# Designing a nanobody against an acyl carrier protein

The target is an acyl carrier protein from Gemmatimonas sp.

Target sequence: MSESTALQVRAVFTSVLGVPAEQLSDDASPDTIPSWDSLTHINLMLDIEGACGVQFEPDELMELRTVGAVVQRVVAARA

Starting nanobody, numbered sequentially along the chain: EVKLVESGGGLVQPGGSLRLSCAASGSISSLEHIGWYRQTPGKQRDLVADISSDGSTVYGDSVKGRFTISRDNTKNTVYLQMNSLKPEDTAVYYCYGATESFDFYWGQGTQVTVSS

Modelled complex:
Amino acid sequence: MSESTALQVRAVFTSVLGVPAEQLSDDASPDTIPSWDSLTHINLMLDIEGACGVQFEPDELMELRTVGAVVQRVVAARA
Amino acid sequence: EVKLVESGGGLVQPGGSLRLSCAASGSISSLEHIGWYRQTPGKQRDLVADISSDGSTVYGDSVKGRFTISRDNTKNTVYLQMNSLKPEDTAVYYCYGATESFDFYWGQGTQVTVSS
Repeated sequence: MSESTALQVRAVFTSVLGVPAEQLSDDASPDTIPSWDSLTHINLMLDIEGACGVQFEPDELMELRTVGAVVQRVVAARA
Repeated sequence: EVKLVESGGGLVQPGGSLRLSCAASGSISSLEHIGWYRQTPGKQRDLVADISSDGSTVYGDSVKGRFTISRDNTKNTVYLQMNSLKPEDTAVYYCYGATESFDFYWGQGTQVTVSS
């Protein structure tokens, strides 16, 4: 369950940020991925909502700053 | 803190034009990105246009060639010129701003309706 969700989320990251999945460890963040900036962050979160069938609250967007945090948030939404 | 206020929305016929304004209460030079998203009922917000602090612009694929974003730092205002409007452009248009530190600011939205 969570492994499949993790793959879905990472696929969106790869598509939006233009980086291979090998660079998308759970600790990956805007500090480690140059293409992950504030604009691409918004686009990334919107695409995850559409692809995974979840909705993020506006105030939580600033808190979802690692790949792992996003995966766990989507896992929680599907539980 | 930055406050963003949109204006210029309304009802327009297909093929028409509108100009949206987004006025900021603080200096827009503190924002790394400022621009517009739009949302139609039942859909996610889509990027319309973004202008970066260096003047670089990005447009959504569906608006390229029809919409132009510009900024006037002396008036703390960003403009969206919308030409050749289509019914598909009907949406609530939100001004947004983002800092390098991932602070995000959204306006209240302005309705644009393209209908004959």

All structures and binding outcomes here are computed predictions, not laboratory measurements.

## The CDR3 loop and the Leu39 contact

The first variant changes the binder's aspartate 103 to histidine, at a CDR3 position that only grazes the target's Met62. What is the predicted effect on binding?

Result: Neutral. His103 settles against Met62, but the binder's Phe102 shifts toward Met62 and away from the target's Trp36, so gain and loss may cancel. The starting design remains the template, the best design so far, on which each variant is built.

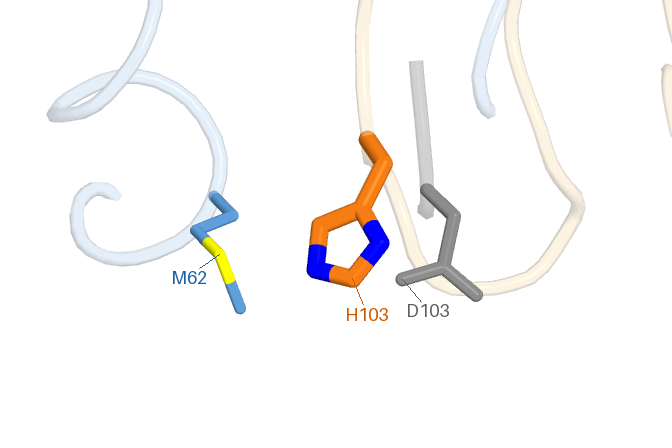
Aspartate 103 to histidine beside Met62, with the old side chain gray, the new one orange and target residues blue. In every panel, a dashed line is a polar contact in that particular model; the text follows the consensus of the predictions, so the two can differ.

Next door, the binder's Phe102 nestles among the target's Pro30, Trp36, Asp37, Ser38 and His41. Does changing phenylalanine 102 to tryptophan do anything to predicted binding?

Result: Not really. The larger ring keeps those neighbors and reaches the target's Arg65, so there seems to be room for extra bulk but little reward.

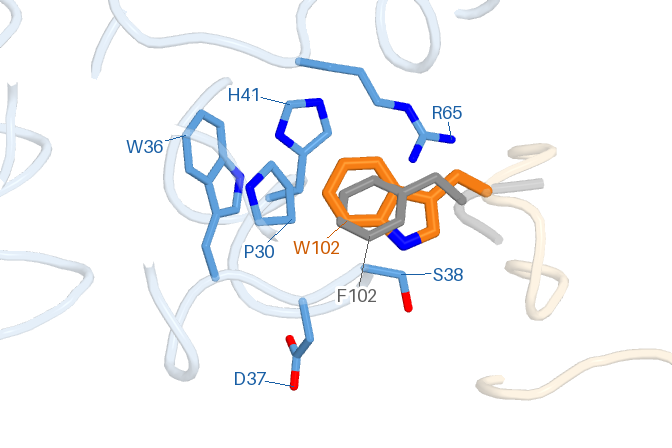
Phenylalanine 102 to tryptophan among target Pro30, Trp36, Asp37, Ser38, His41 and Arg65.

The backbone of the binder's Ser101 hydrogen-bonds to the target's Arg65. Should we expect tighter or looser binding from serine 101 to aspartate?

Result: Neither, really. The backbone bond disappears, while the binder's Thr99 gains one to the target's Ser38. Aspartate merely brushes Arg65, and opposite charges probably offer little unless they meet properly.

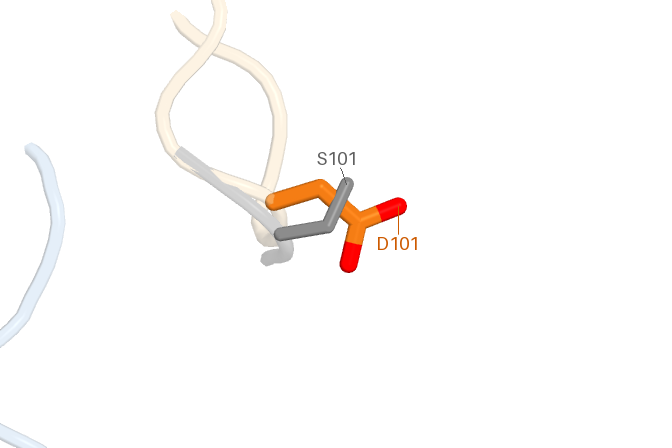
Serine 101 to aspartate, with no target residue close enough to draw.

In CDR2, the binder's Asp50 rests against the target's greasy Leu39. How is predicted binding affected by aspartate 50 to isoleucine?

Result: It isn't, really. Isoleucine should suit leucine and does touch it, but the framework contacts rearrange. The binder's Arg45 gains a salt bridge to target Glu49, while its Tyr37 loses target Ile42, Asn43 and Leu46, perhaps an even trade.

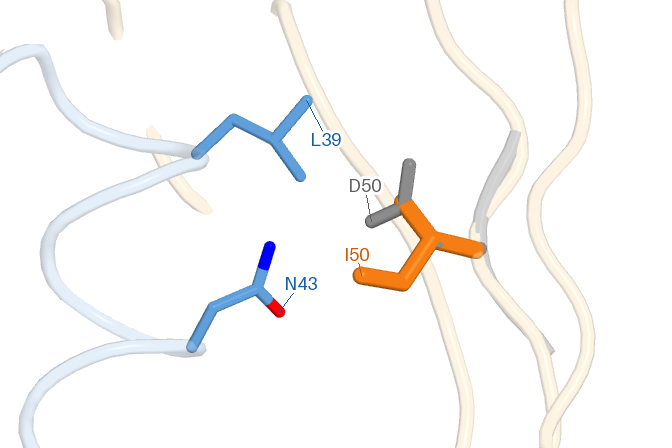
Aspartate 50 to isoleucine near target Leu39 and Asn43, with the old binder laid onto the new pose.

Return to the ring lodged between the target's Pro30, Trp36 and His41. Is phenylalanine 102 to isoleucine predicted to improve on the template?

Result: No, they are roughly equal. Isoleucine loses Trp36, but its backbone hydrogen-bonds to the target's Arg65, and the same framework trade appears. These adjustments may compensate for the missing ring.

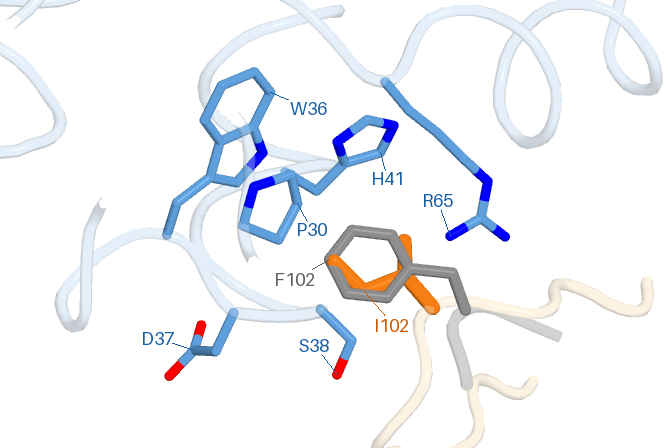
Phenylalanine 102 to isoleucine among target Pro30, Trp36, Asp37, Ser38, His41 and Arg65.

Another CDR3 ring, Phe104, lies across the target's helical Ser38, His41 and Ile42. Is binding lost in the model on changing phenylalanine 104 to methionine?

Result: No, it is preserved. Methionine retains His41 and Ile42 and leaves Ser38, which now hydrogen-bonds to the binder's Glu32. A ring appears dispensable here.

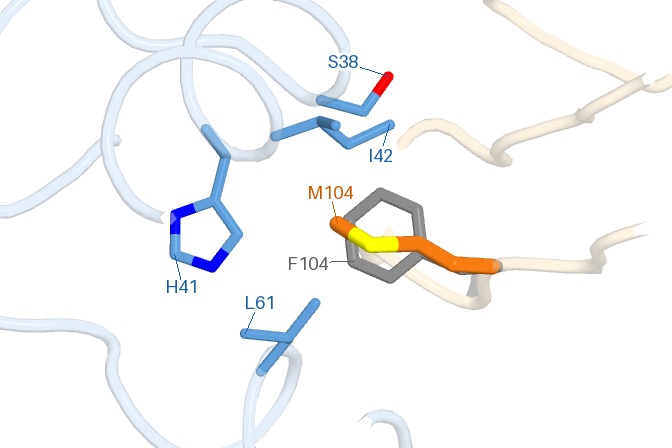
Phenylalanine 104 to methionine near target Ser38, His41, Ile42 and Leu61.

Now combine serine 101 to aspartate, phenylalanine 102 to methionine and phenylalanine 104 to tyrosine. The original residues span the target's Arg65 and the stretch from Pro30 to Ile42. What is the predicted effect?

Result: Neutral. Tyr104 hydrogen-bonds to the target's Ser38 backbone and reaches Leu61 and Met62, and the backbones at 101 and 102 bond to Arg65. Yet Met102 misses Trp36 and the binder's Tyr37 disengages, which may offset those additions.

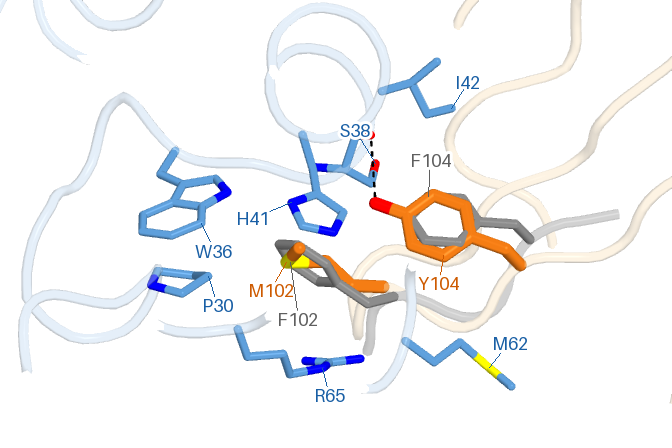
Phenylalanine 102 to methionine and phenylalanine 104 to tyrosine near target Pro30, Trp36, Ser38, His41, Ile42, Met62 and Arg65.

The binder's Ala98 skims the target's Ser38, which both CDR3 phenylalanines also touch. Do alanine 98 to asparagine, phenylalanine 102 to isoleucine and phenylalanine 104 to glycine together do anything to predicted binding?

Result: Yes, they weaken it greatly, and no reliable bound arrangement emerges. Ile102 was tolerated alone, so suspicion falls on Asn98, Gly104 or the combination. Glycine would remove a hydrophobic side chain and could loosen the loop.

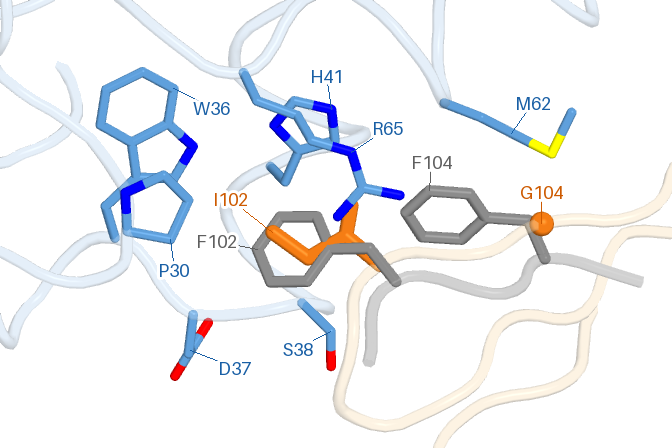
Phenylalanine 102 to isoleucine and phenylalanine 104 to glycine near target Pro30, Trp36, Asp37, Ser38, His41, Met62 and Arg65.

Consider again the ring covering the target's Ser38, His41 and Ile42. Is predicted binding tighter or looser after phenylalanine 104 to isoleucine?

Result: Tighter, and this becomes the template. Ile104 contacts the target's Ile42 and Leu61, both aliphatic like itself. The binder's Glu32 now hydrogen-bonds to the side chain and backbone of Ser38, despite sitting near the target's like-charged Asp37. Methionine also admitted Glu32 without a gain, so isoleucine's compact, branched shape probably matters too.

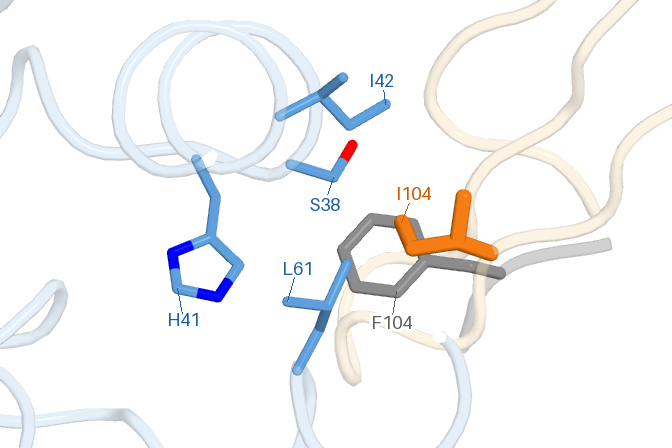
Phenylalanine 104 to isoleucine near target Ser38, His41, Ile42 and Leu61.

## The edges of the interface

In this template, the binder's Ser101 only brushes the target's Met62 and Arg65. How does serine 101 to glutamate affect predicted binding?

Result: Hardly at all. Although longer than aspartate, glutamate also fails to form a salt bridge with Arg65, suggesting that this side chain stays peripheral.

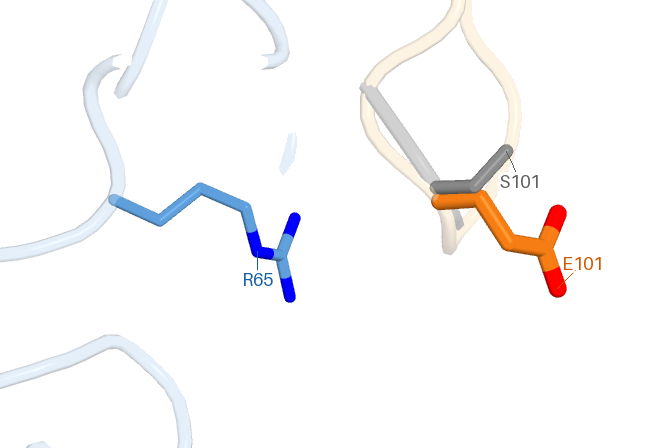
Serine 101 to glutamate near target Arg65.

The binder's Val58, in CDR2, has no lasting contact with the target. Would valine 58 to threonine be a predicted improvement?

Result: No, it comes out about level. Threonine has a similar shape and also stays clear, so its hydroxyl has no target partner.

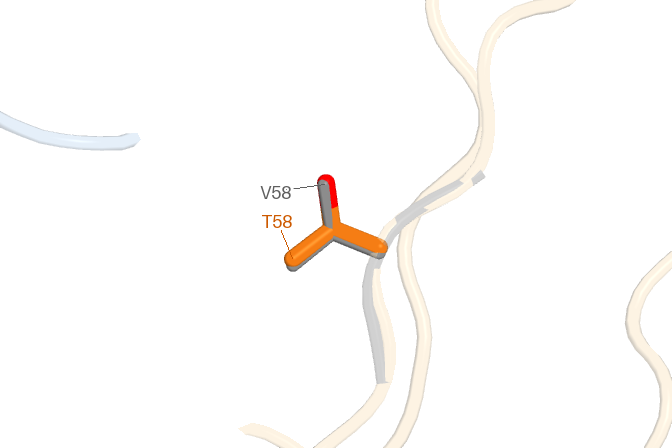
Valine 58 to threonine, with no target residue near enough to show.

## The patch around Ser38 and Ile42

With Ile104 in place, the binder's Phe102 touches the target's Pro30, Trp36, Asp37, Ser38, His41 and Met62. Is predicted binding lost with phenylalanine 102 to methionine?

Result: Yes, it declines, and the template stands. Methionine keeps only Pro30, Ser38 and His41, and the binder's Glu32 loses its bonds to Ser38. Smaller residues at 102 were tolerated beside an aromatic 104, so this template may depend more on the remaining ring.

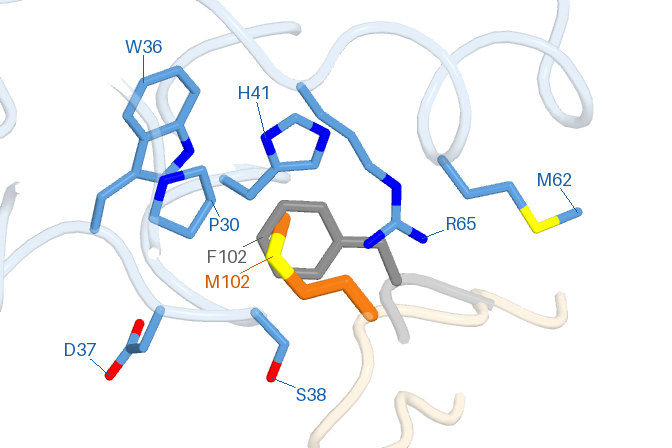
Phenylalanine 102 to methionine among target Pro30, Trp36, Asp37, Ser38, His41, Met62 and Arg65.

At the base of CDR3, Tyr96 leans on the target's Leu39 and Ile42. What, is the predicted effect of tyrosine 96 to phenylalanine?

Result: Positive, and the replacement joins Ile104 in the template. The ring keeps both partners, and the binder's Gln44 gains a hydrogen bond to target Glu49. Tyrosine's hydroxyl made no hydrogen bond to the target, so removing it plausibly lowers the cost of burial against hydrophobic residues.

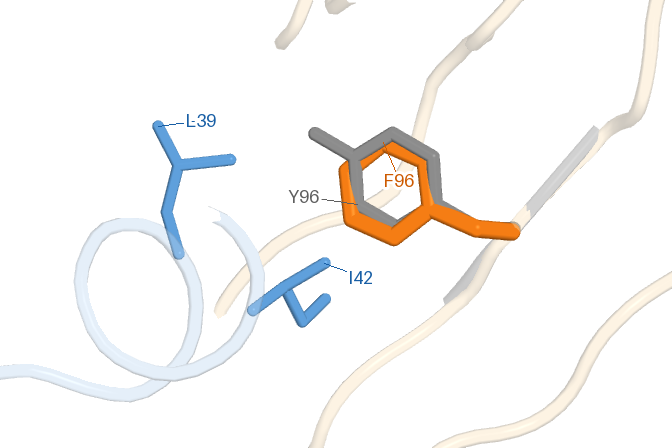
Tyrosine 96 to phenylalanine beside target Leu39 and Ile42.

Take glutamate 32 to histidine, serine 101 to tyrosine and phenylalanine 102 to threonine together. Glu32, in CDR1, bonds to the target's Ser38, Ser101 grazes Met62 and Arg65, and Phe102 fills the site by Trp36. Does this variant do anything to predicted binding?

Result: Yes, it weakens it sharply, leaving no trustworthy model of the complex. Removing both the carboxylate and the ring could strip the support around Ser38, though the replacements cannot be judged separately.

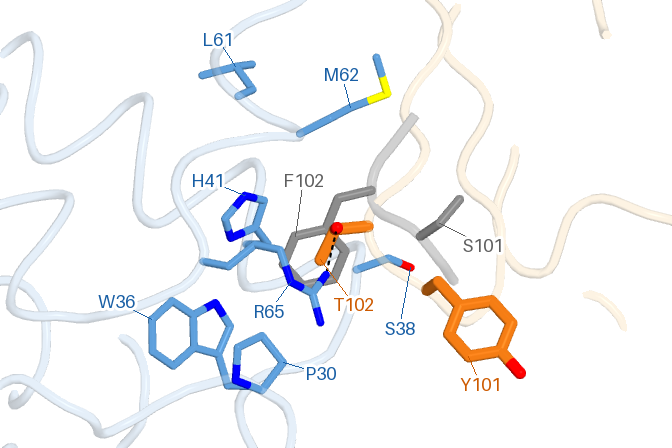
Phenylalanine 102 to threonine and serine 101 to tyrosine near target Pro30, Trp36, Ser38, His41, Leu61, Met62 and Arg65.

The binder's Phe96 and Ile104 share the target's Ile42, while Ser101 sits loosely by Met62 and Arg65. Do we expect tighter or looser binding after phenylalanine 96 to tyrosine, serine 101 to glycine and isoleucine 104 to phenylalanine?

Result: Much looser. Phe104 covers the target's Ser38 again, and the binder's Glu32 loses its bonds there. Undoing both adopted replacements probably accounts for much of the drop, while glycine's share is unknown.

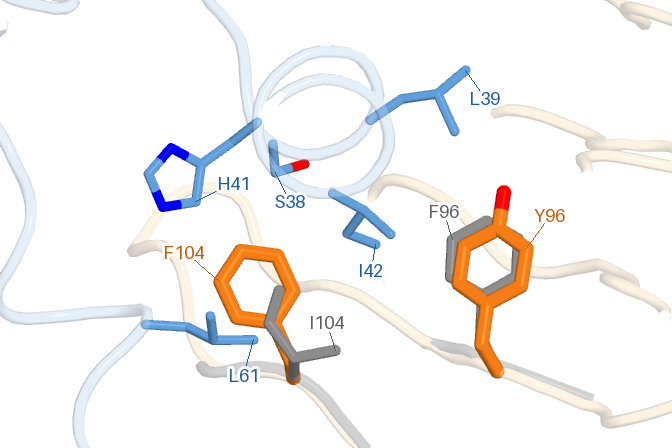
Isoleucine 104 to phenylalanine and phenylalanine 96 to tyrosine near target Ser38, Leu39, His41, Ile42 and Leu61.

The next variant has aspartate 50 to asparagine, phenylalanine 102 to tyrosine and aspartate 103 to glutamate. The old residues touch the target's Leu39, the Trp36 site and, faintly, Met62, respectively. How is predicted binding affected?

Result: Negatively, by a wide margin. Asn50 and Glu103 behave like their predecessors, but Tyr102 loses Trp36 and the binder's Glu32 lets go of Ser38. The added hydroxyl may unsettle the ring, though no variant tests that alone.

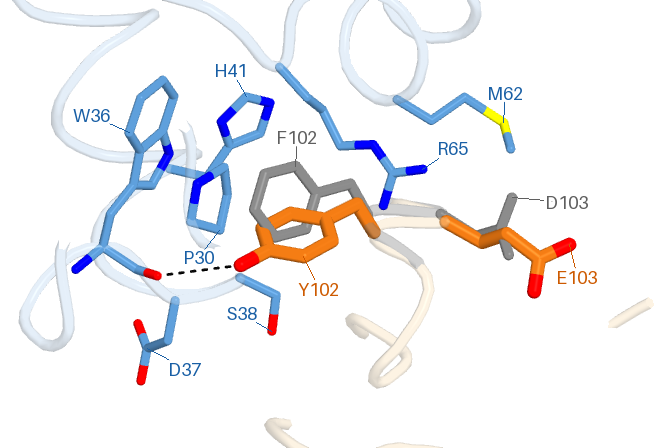
Phenylalanine 102 to tyrosine and aspartate 103 to glutamate near target Pro30, Trp36, Asp37, Ser38, His41, Met62 and Arg65.

## The outer CDR positions and Met62

The binder's Val58 still sits apart from the target. With Phe96 present, is valine 58 to threonine predicted to beat the template?

Result: No, they are roughly equal again. Threonine finds no steady contact here either, and the template is unchanged.

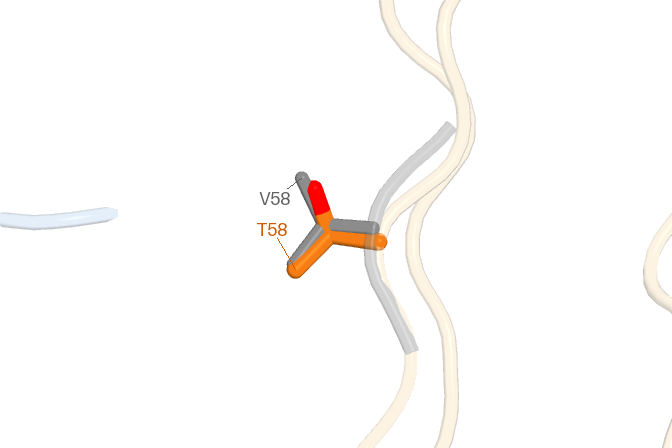
Valine 58 to threonine in the Phe96 template, with no target residue within drawing range.

Now consider leucine 31 to phenylalanine, glutamate 100 to lysine and aspartate 103 to histidine. Leu31, in CDR1, makes no stable target contact, while Glu100 and Asp103 skim the target's Arg65 and Met62, respectively. Is predicted binding lost?

Result: No, it is gained, and all three are carried forward. His103 lies against Met62, Phe31 stays clear, and Lys100 only grazes Arg65. Histidine alone was neutral on the starting design, so the contacts do not fully explain the gain. Shedding negative charge may help against this acidic target, but no single replacement can take the credit.

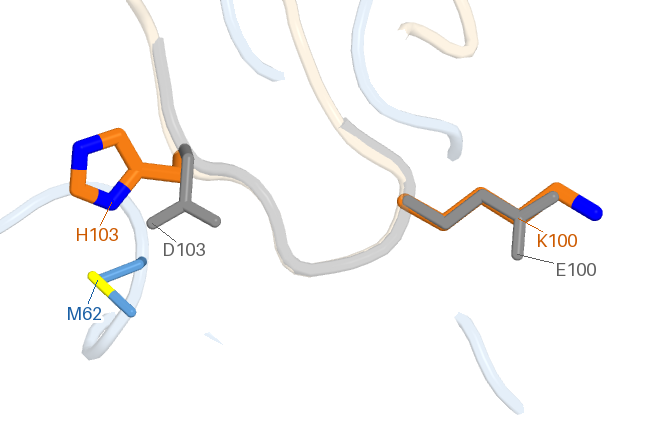
Aspartate 103 to histidine and glutamate 100 to lysine, with target Met62 drawn.

## What this target wants from a binder

The best design carries Phe31, Phe96, Lys100, His103 and Ile104. It is predicted to bind far better than the starting nanobody, with moderate confidence in the modelled interface.

Final sequence: EVKLVESGGGLVQPGGSLRLSCAASGSISSFEHIGWYRQTPGKQRDLVADISSDGSTVYGDSVKGRFTISRDNTKNTVYLQMNSLKPEDTAVYYCFGATKSFHIYWGQGTQVTVSS

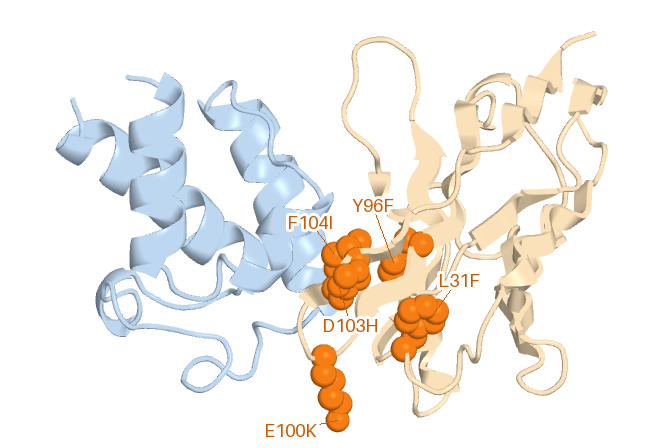
The final complex, with the target pale blue, the binder pale orange and side chains that differ from the start as orange spheres.

The predictions favor a hydrophobic core around the target's Leu39 and Ile42: phenylalanine at binder position 96 and compact isoleucine at 104, supported by framework Tyr37 and Trp106. At 102, they favor keeping phenylalanine against the target's Pro30, Trp36 and His41.

Polar contacts frame this core. The binder's Glu32 bonds to target Ser38, His33 to Asp37, Tyr37 to Asn43 and Gln44 to Glu49. Histidine at 103 covers Met62, though its benefit appears only together with Phe31 and Lys100.

The predictions offer little for acidic residues at 101 or threonine at 58. They argue against shrinking 102 once 104 is isoleucine, against combinations that strip both positions of their bulk, and against changes that cost Glu32 its hold on the target's Ser38.